User: The target is a fibrinogen C-terminal domain-containing protein from Lophotrochozoa: MENDGGGWTVIQRRMDGSQDFVLGWHYYAAGFGDLRREFWLGNRNLNFLTGLWPHELKITYAHYDAFSVGAEADKFPLTLGKYSGDAGDDMAYDNGMRFSTFEQDNDHYSGDCASALKGAWWHGYCTRANLNGLYLRGSYSGNWRGVFWAHWRGRRYSLRHTEMKIRRL

The starting design is an 87-residue minibinder: QELNVELSNEERIEILRILRAEAKRQGKTTITPEEFDKAFMKWVKQQGITNKEVIDIMYVDISQYLYEILEGGLEALDAIIEELENQ

Modelled complex:
């Protein structure tokens, strides 16, 4: 596998199931977990970093040429640039959406996407990417609640390793 | 671990047929996320389903078709229904 180049800051990692990601708004705002293992950097930190300089976003199977997170007063809205990659753009409809957790439902669906998927995210009429979902270790049965990127390995394969990372442009 | 609340293909077809019928009644070839949500909730009411968690899990299932329908409108919706009918 080729090197992505230097200068990347990891903002989320799933690798072993050691960190509980079914957490509320305060945790997602402030950040949680162990930076050397599983973690979420925190939406306040993402807002600060992406407000200073333009950034790009890389996920193992996807690249976006712009990434920013808005202020908490606006519910941490997502801005994404142009997609590239081989796995399909599963965040295409997350662009412009507010962040939701099981405690704070800011989606556009009449019910509660974050609760149904067990994943905090920029839900609209839910999402096709559930990277903050349950760590179910590969193929699983039942409701779609795992760590998935729908067009990478499907909704019923919970990814064993995934990272979200940003780089200053 | 939660109960498996997966829609059958017959149920998926029922929901999507409600959406198709409403789009055709209005003379529309485009479909909005709000119209998709409304068609789903109409089906839920017809089934007598009231448990919020069950409803939301079923929505996640049917929403697998949403973005294709937003992109391709009534034509995509017709194609998805035909695909499901042939399974």
């Amino acid at each position: 596998m080729e090197n992505d180049g230097g200068g990347w800051t990891v903002i989320q990692r799933r690798m072993d199931g050691s960190q509980d990601f079914v957490l509320g708004w305060h945790y997602y705002a402030a950040g949680f977990g162990d930076l050397r293992r599983e973690f979420w950097l925190g939406n306040r930190n993402l807002n600060f970093l992406t407000g200073l300089w333009p950034h790009e976003l890389k996920i193992t199977y996807a690249h976006y040429d712009a990434f920013s997170v808005g202020a908490e007063a606006d519910k941490f809205p997502l801005t994404l640039g142009k997609y590239s990659g081989d796995a399909g753009d599963d965040m295409a409809y997350d662009n412009g959406m507010r962040f939701s957790t099981f405690e704070q439902d800011n989606d556009h669906y009449s019910g509660d996407c974050a609760s149904a998927l067990k994943g905090a995210w920029w839900h609209g009429y839910c999402t096709r990417a559930n990277l903050n979902g349950l760590y179910l270790r590969g193929s699983y049965s039942g409701n779609w609640r795992g760590v998935f990127w729908a067009h990478w390995r499907g909704r019923r394969y919970s990814l064993r390793h995934t990272e979200m990372k940003i780089r200053r442009l | 671990q939660e109960l498996n609340v997966e829609l059958s293909n017959e149920e998926r077809i029922e929901i999507l047929r409600i959406l198709r019928a409403e789009a055709k009644r209005q003379g529309k070839t485009t479909i909005t996320p709000e119209e998709f949500d409304k068609a789903f909730m109409k089906w839920v009411k017809q089934q007598g389903i009231t448990n919020k968690e069950v409803i939301d899990i079923m929505y996640v299932d049917i929403s697998q078709y949403l973005y294709e329908i937003l992109e391709g409108g009534l034509e995509a919706l017709d194609a998805i229904i035909e695909e499901l009918e042939n399974q």

How does it sit?

Advisor: All structures and binding effects here come from computation, not experiment. The binder lies mostly against target loops. Its third helix provides much of the interface: D56 hydrogen-bonds to target Y109 and the D112 backbone, Y59 rests against target Y109, Y125 and C126, V60 meets target L117 and W144, and Y67, L70 and E71 gather around target Y93.

On the binder's second helix, P33 and E34 touch target Y125, while D37 hydrogen-bonds to target S110. In its N-terminal loop, E2 and E6 form salt bridges with target R145 and R156.

Each round is compared with the template, the best design so far. Residues numbered 93 and above are always the target's; lower numbers here are the binder's.

User: Can the P33M variant out-bind the starting design?

Advisor: No, it is predicted to fall short. Methionine touches target Y125 as proline does, but E34 loses its hydrogen bond to that tyrosine, and D37 loses contact with Y109 and the S110 backbone. The longer side chain may unsettle the second helix.

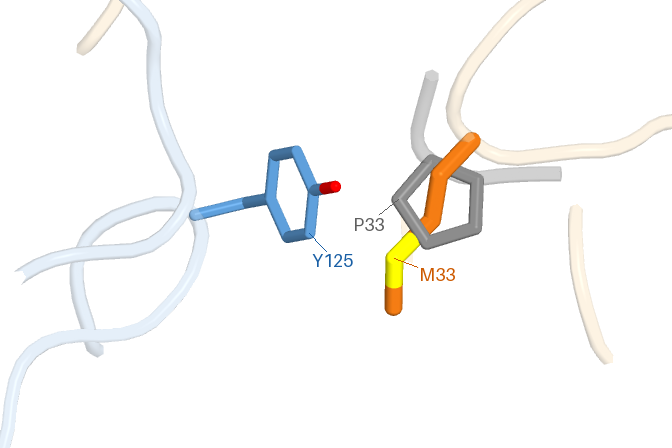
P33M beside target Y125, with the old side chain gray, the new one orange and target residues blue. In every panel, a dashed line is a polar contact in that particular model; the text counts only contacts that most of the models share.

User: Can I order S63T without worrying about losing binding?

Advisor: Yes, predicted binding improves. Serine on the third helix grazes target Y125, while threonine lightly touches W144 as well. E34 settles against Y125 and Y67 gains a hydrogen bond to its backbone, although the L66 contact with Y125 and the E71 bond to Y93 disappear. The added methyl may fill a little space between the aromatic rings. S63T joins the template.

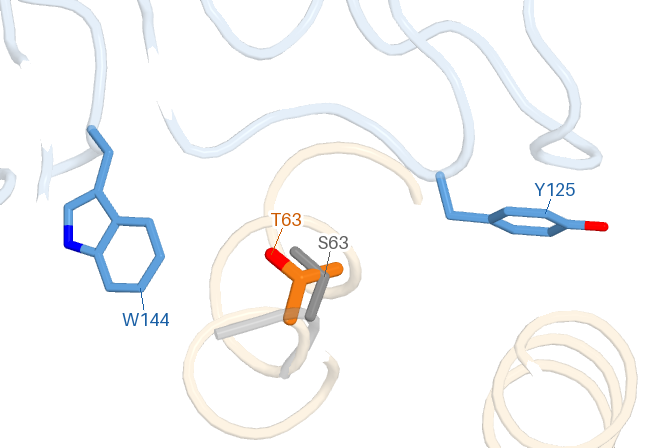
S63T with target Y125 and W144.

User: Is binding preserved, improved or reduced following E2P?

Advisor: Preserved, according to the prediction. Proline gives up the salt bridge with target R145 but still lies against that arginine. This suggests that the charge pair, at the binder's tip, contributes little overall. The template stays.

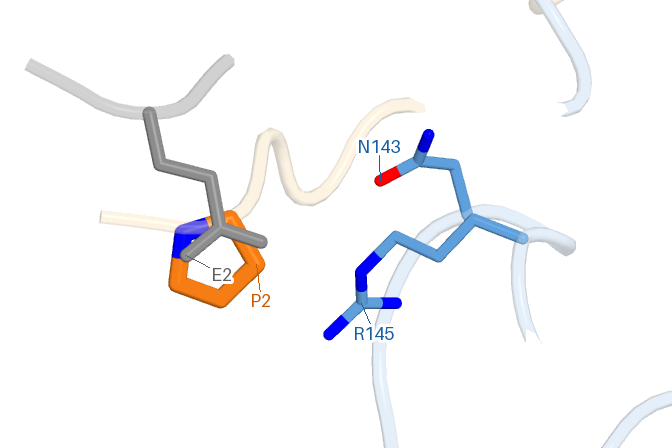
E2P with target N143 and R145.

User: In what direction, if any, would E34D move binding?

Advisor: Predicted binding stays about where it is. Glutamate rests against target Y125 and hydrogen-bonds to it, whereas the shorter aspartate only brushes it. New contacts, including V60 with C126 and L66 with Y125, may compensate. The template keeps E34.

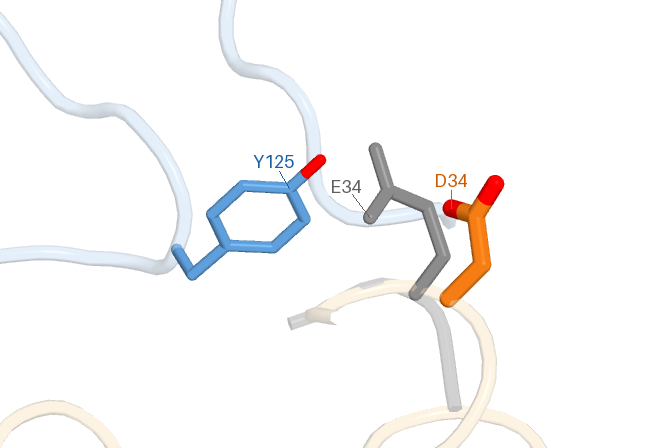
E34D beside target Y125.

User: Can P33D beat the template?

Advisor: No, it is expected to bind less well. Aspartate keeps the contact with target Y125 and adds a hydrogen bond, but E34 no longer lies against the ring, and L3 and V5 lose their backbone bonds to N143. The new bond may not repay the cost of crowding a charged group into this spot.

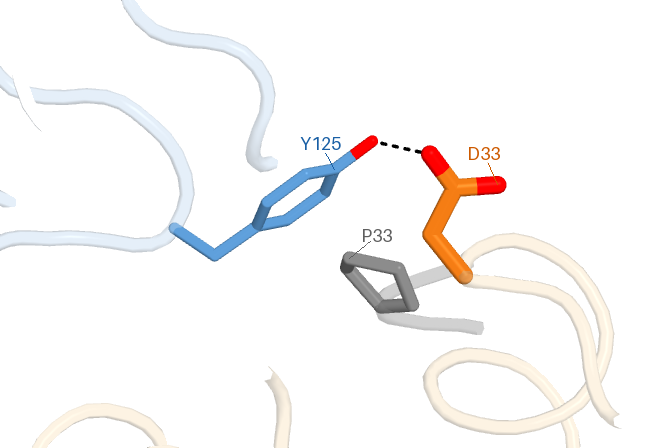
P33D beside target Y125.

User: Is D61E safe to order?

Advisor: Yes, binding should hold steady in the model. The extra methylene turns a glancing touch from the third helix into fuller contact with target W144. Meanwhile, D37 loses contact with Y109 and the S110 backbone, so gains and losses may cancel. The mutation is not carried forward.

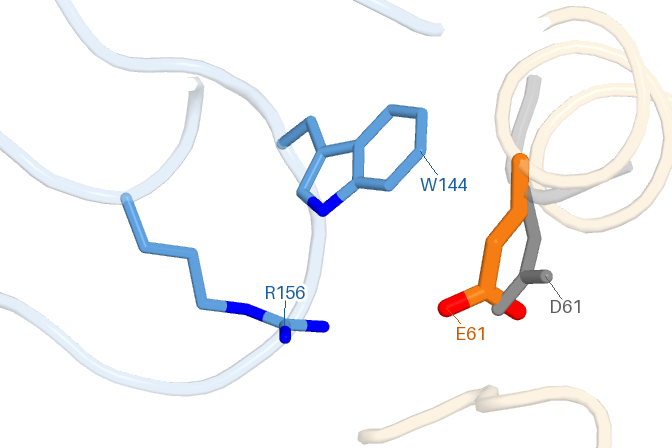
D61E with target W144 and R156.

User: Does P33Y preserve, improve or reduce binding?

Advisor: It reduces predicted binding. Tyrosine meets target Y125, as proline does, but E34 loses its close fit against that ring and the L3 and V5 bonds to N143 go. With methionine and aspartate also faring poorly, limited room at position 33 is a plausible explanation.

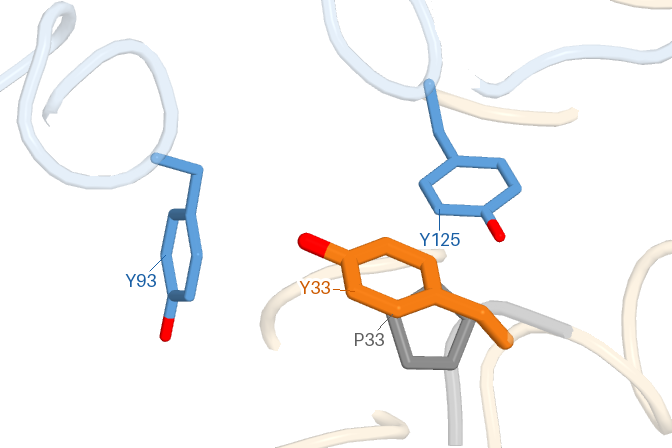
P33Y with target Y93 and Y125.

User: Which way does P33M move binding now that the template carries T63?

Advisor: Downward again, by prediction. Methionine still touches target Y125, and D37 again loses contact with Y109 and the S110 backbone. The same disturbance in both backgrounds supports the idea that this side chain interferes with how the second helix sits.

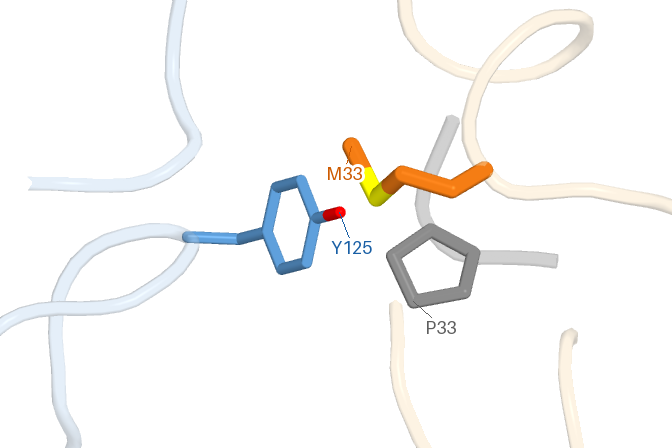
P33M beside target Y125.

User: Can the D37I variant out-bind the template?

Advisor: No, the prediction is a tie. Isoleucine cannot make aspartate's hydrogen bonds to the side chain and backbone of target S110, but it keeps the contacts with Y109 and Y125. A nonpolar surface against those rings may make up for the lost bonds. D37 stays.

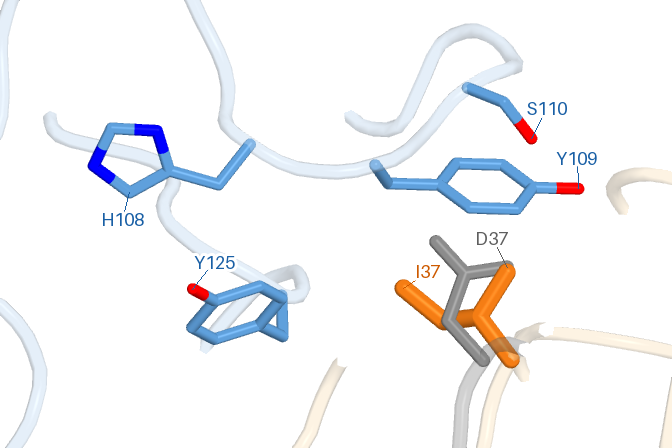
D37I with target H108, Y109, S110 and Y125.

User: Can I order D56E without risking binding?

Advisor: No, predicted binding drops sharply. Aspartate fits against target Y109 and G111, hydrogen-bonding to Y109 and the D112 backbone. With glutamate, the binder cannot be placed reliably, so there are no new contacts to interpret. Since the charge is unchanged, the likely problem is length: an extra methylene could push the carboxylate past its partners.

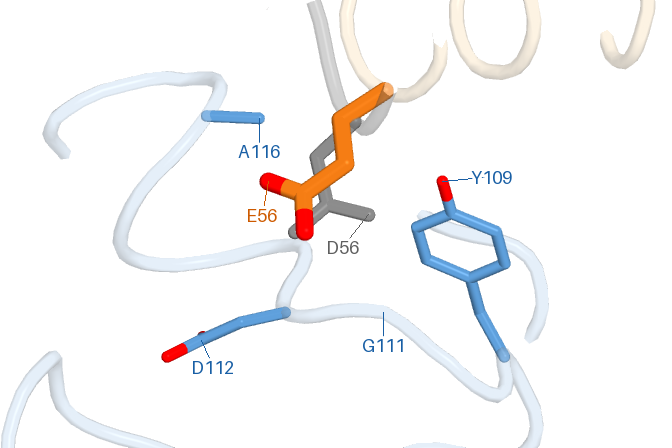
D56E with target Y109, G111, D112 and A116.

User: Is binding preserved, improved or reduced after D37Q?

Advisor: Preserved, in the model. Glutamine keeps the hydrogen bonds to target S110 and the contact with Y109, though it lets go of Y125. Together with the isoleucine result, this suggests that position 37 does not need a negative charge. The template is unchanged.

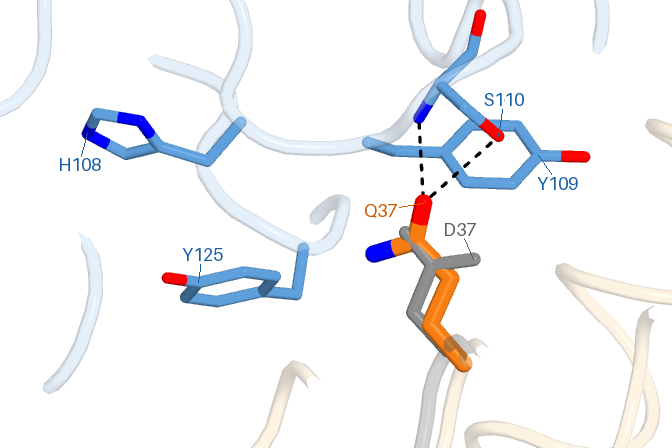
D37Q with target H108, Y109, S110 and Y125.

User: Does E2V shift binding in either direction?

Advisor: No real shift is predicted. Like proline, valine replaces the salt bridge to target R145 with simple side-chain contact. The L3 and V5 backbone bonds to N143 also vanish without a net penalty, suggesting that this end of the binder is forgiving. E2 stays.

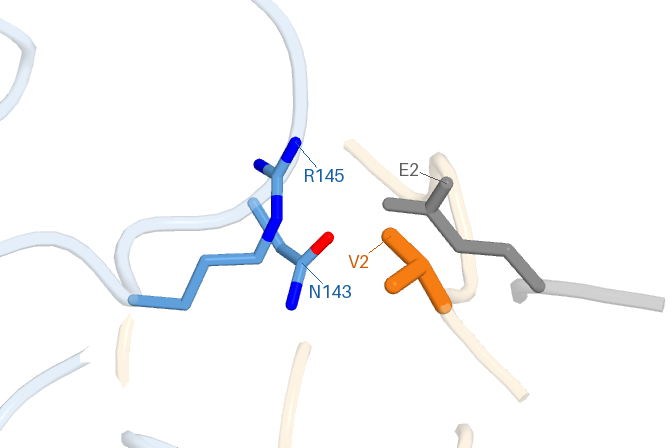
E2V with target N143 and R145.

User: Can N4D outdo the template?

Advisor: No, the two are predicted to be about level. Asparagine and aspartate alike only skim target G142 and N143, so the added charge has no obvious partner. Losing the neighboring L3 and V5 bonds again has little apparent effect, and the template keeps N4.

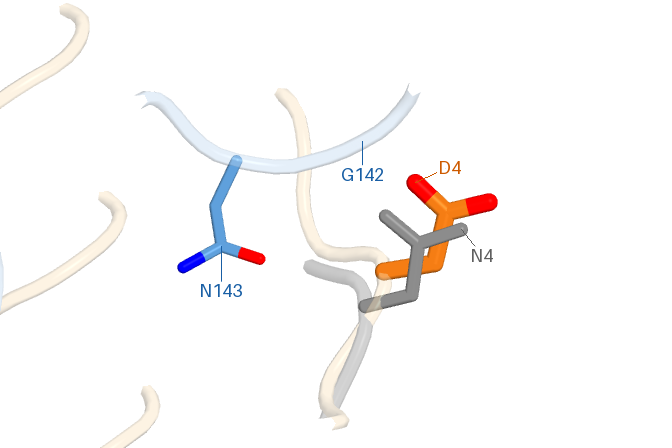
N4D with target G142 and N143.

User: Could I order L66R and expect to keep binding?

Advisor: No, the model predicts a large loss. Leucine on the third helix makes only light contact with target Y125 in this template. Arginine presses more closely against it, but P33 and E34 lose their fit against Y125, and D37 loses Y109. The long, charged side chain may be displacing the second helix.

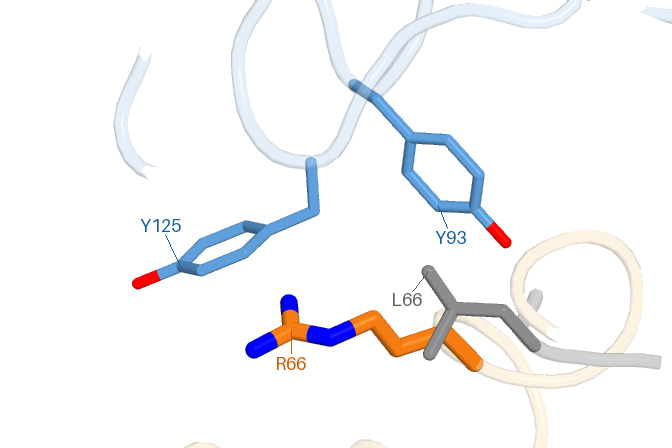
L66R with target Y93 and Y125.

User: Is binding preserved, improved or reduced with P33G?

Advisor: Improved, according to the prediction. Glycine makes much less contact with target Y125 than proline does, but the E34 backbone now hydrogen-bonds to that tyrosine. D37 settles against S110, and Y59 gains a bond to the Y125 backbone as Y67 loses its own. Removing the proline ring probably lets the second helix approach more closely, which also fits the losses with methionine, aspartate and tyrosine. P33G joins S63T in the template.

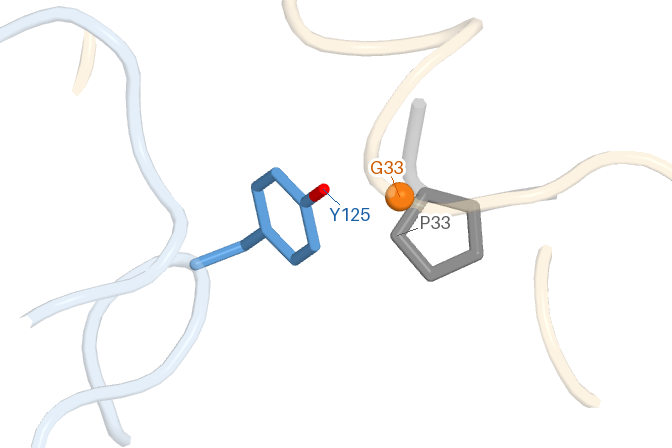
P33G beside target Y125.

User: In what direction would D56E move binding on this template?

Advisor: Steeply downward, the prediction says. Aspartate still bonds to target Y109 and the D112 backbone, while the glutamate variant again yields no trustworthy placement. The change at position 33 does not appear to relax the fit required here, so D56 stays.

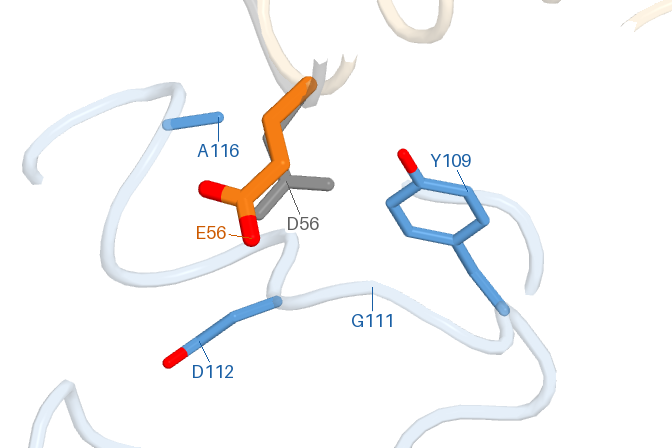
D56E with target Y109, G111, D112 and A116.

User: Which design comes out best overall?

Advisor: The one carrying P33G+S63T, which has a confidently modelled interface and is predicted to bind far better than the start. Its sequence is: QELNVELSNEERIEILRILRAEAKRQGKTTITGEEFDKAFMKWVKQQGITNKEVIDIMYVDITQYLYEILEGGLEALDAIIEELENQ

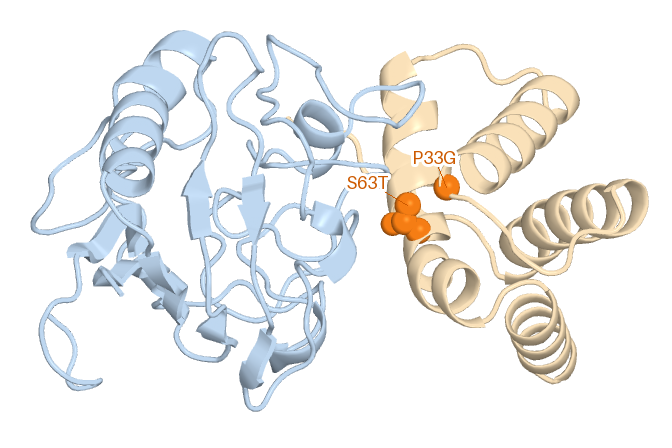
The final complex, with the target pale blue, the binder pale orange and the changed positions shown as orange spheres.

User: What does this target want from a binder?

Advisor: The predictions favor a short acidic anchor at binder position 56, where aspartate meets target Y109 and the D112 backbone. Along the same helix, Y59, V60, Q64, Y67 and L70 cover a largely aromatic surface formed by target Y109, Y125, W144 and Y93. Those binder residues are never mutated, so their importance is inferred from contacts alone.

Around target Y125, the predictions favor compact residues: glycine at 33, threonine over serine at 63, and leucine over arginine at 66. Position 37 accepts aspartate, glutamine or isoleucine against target Y109, and positions 2, 4, 34 and 61 tolerate the mutations tried.

They argue against lengthening D56 to glutamate, placing arginine at 66, or putting methionine, aspartate or tyrosine at 33. An added contact can come with weaker predicted binding, so judge each side chain by how well its neighbors can still sit against the target.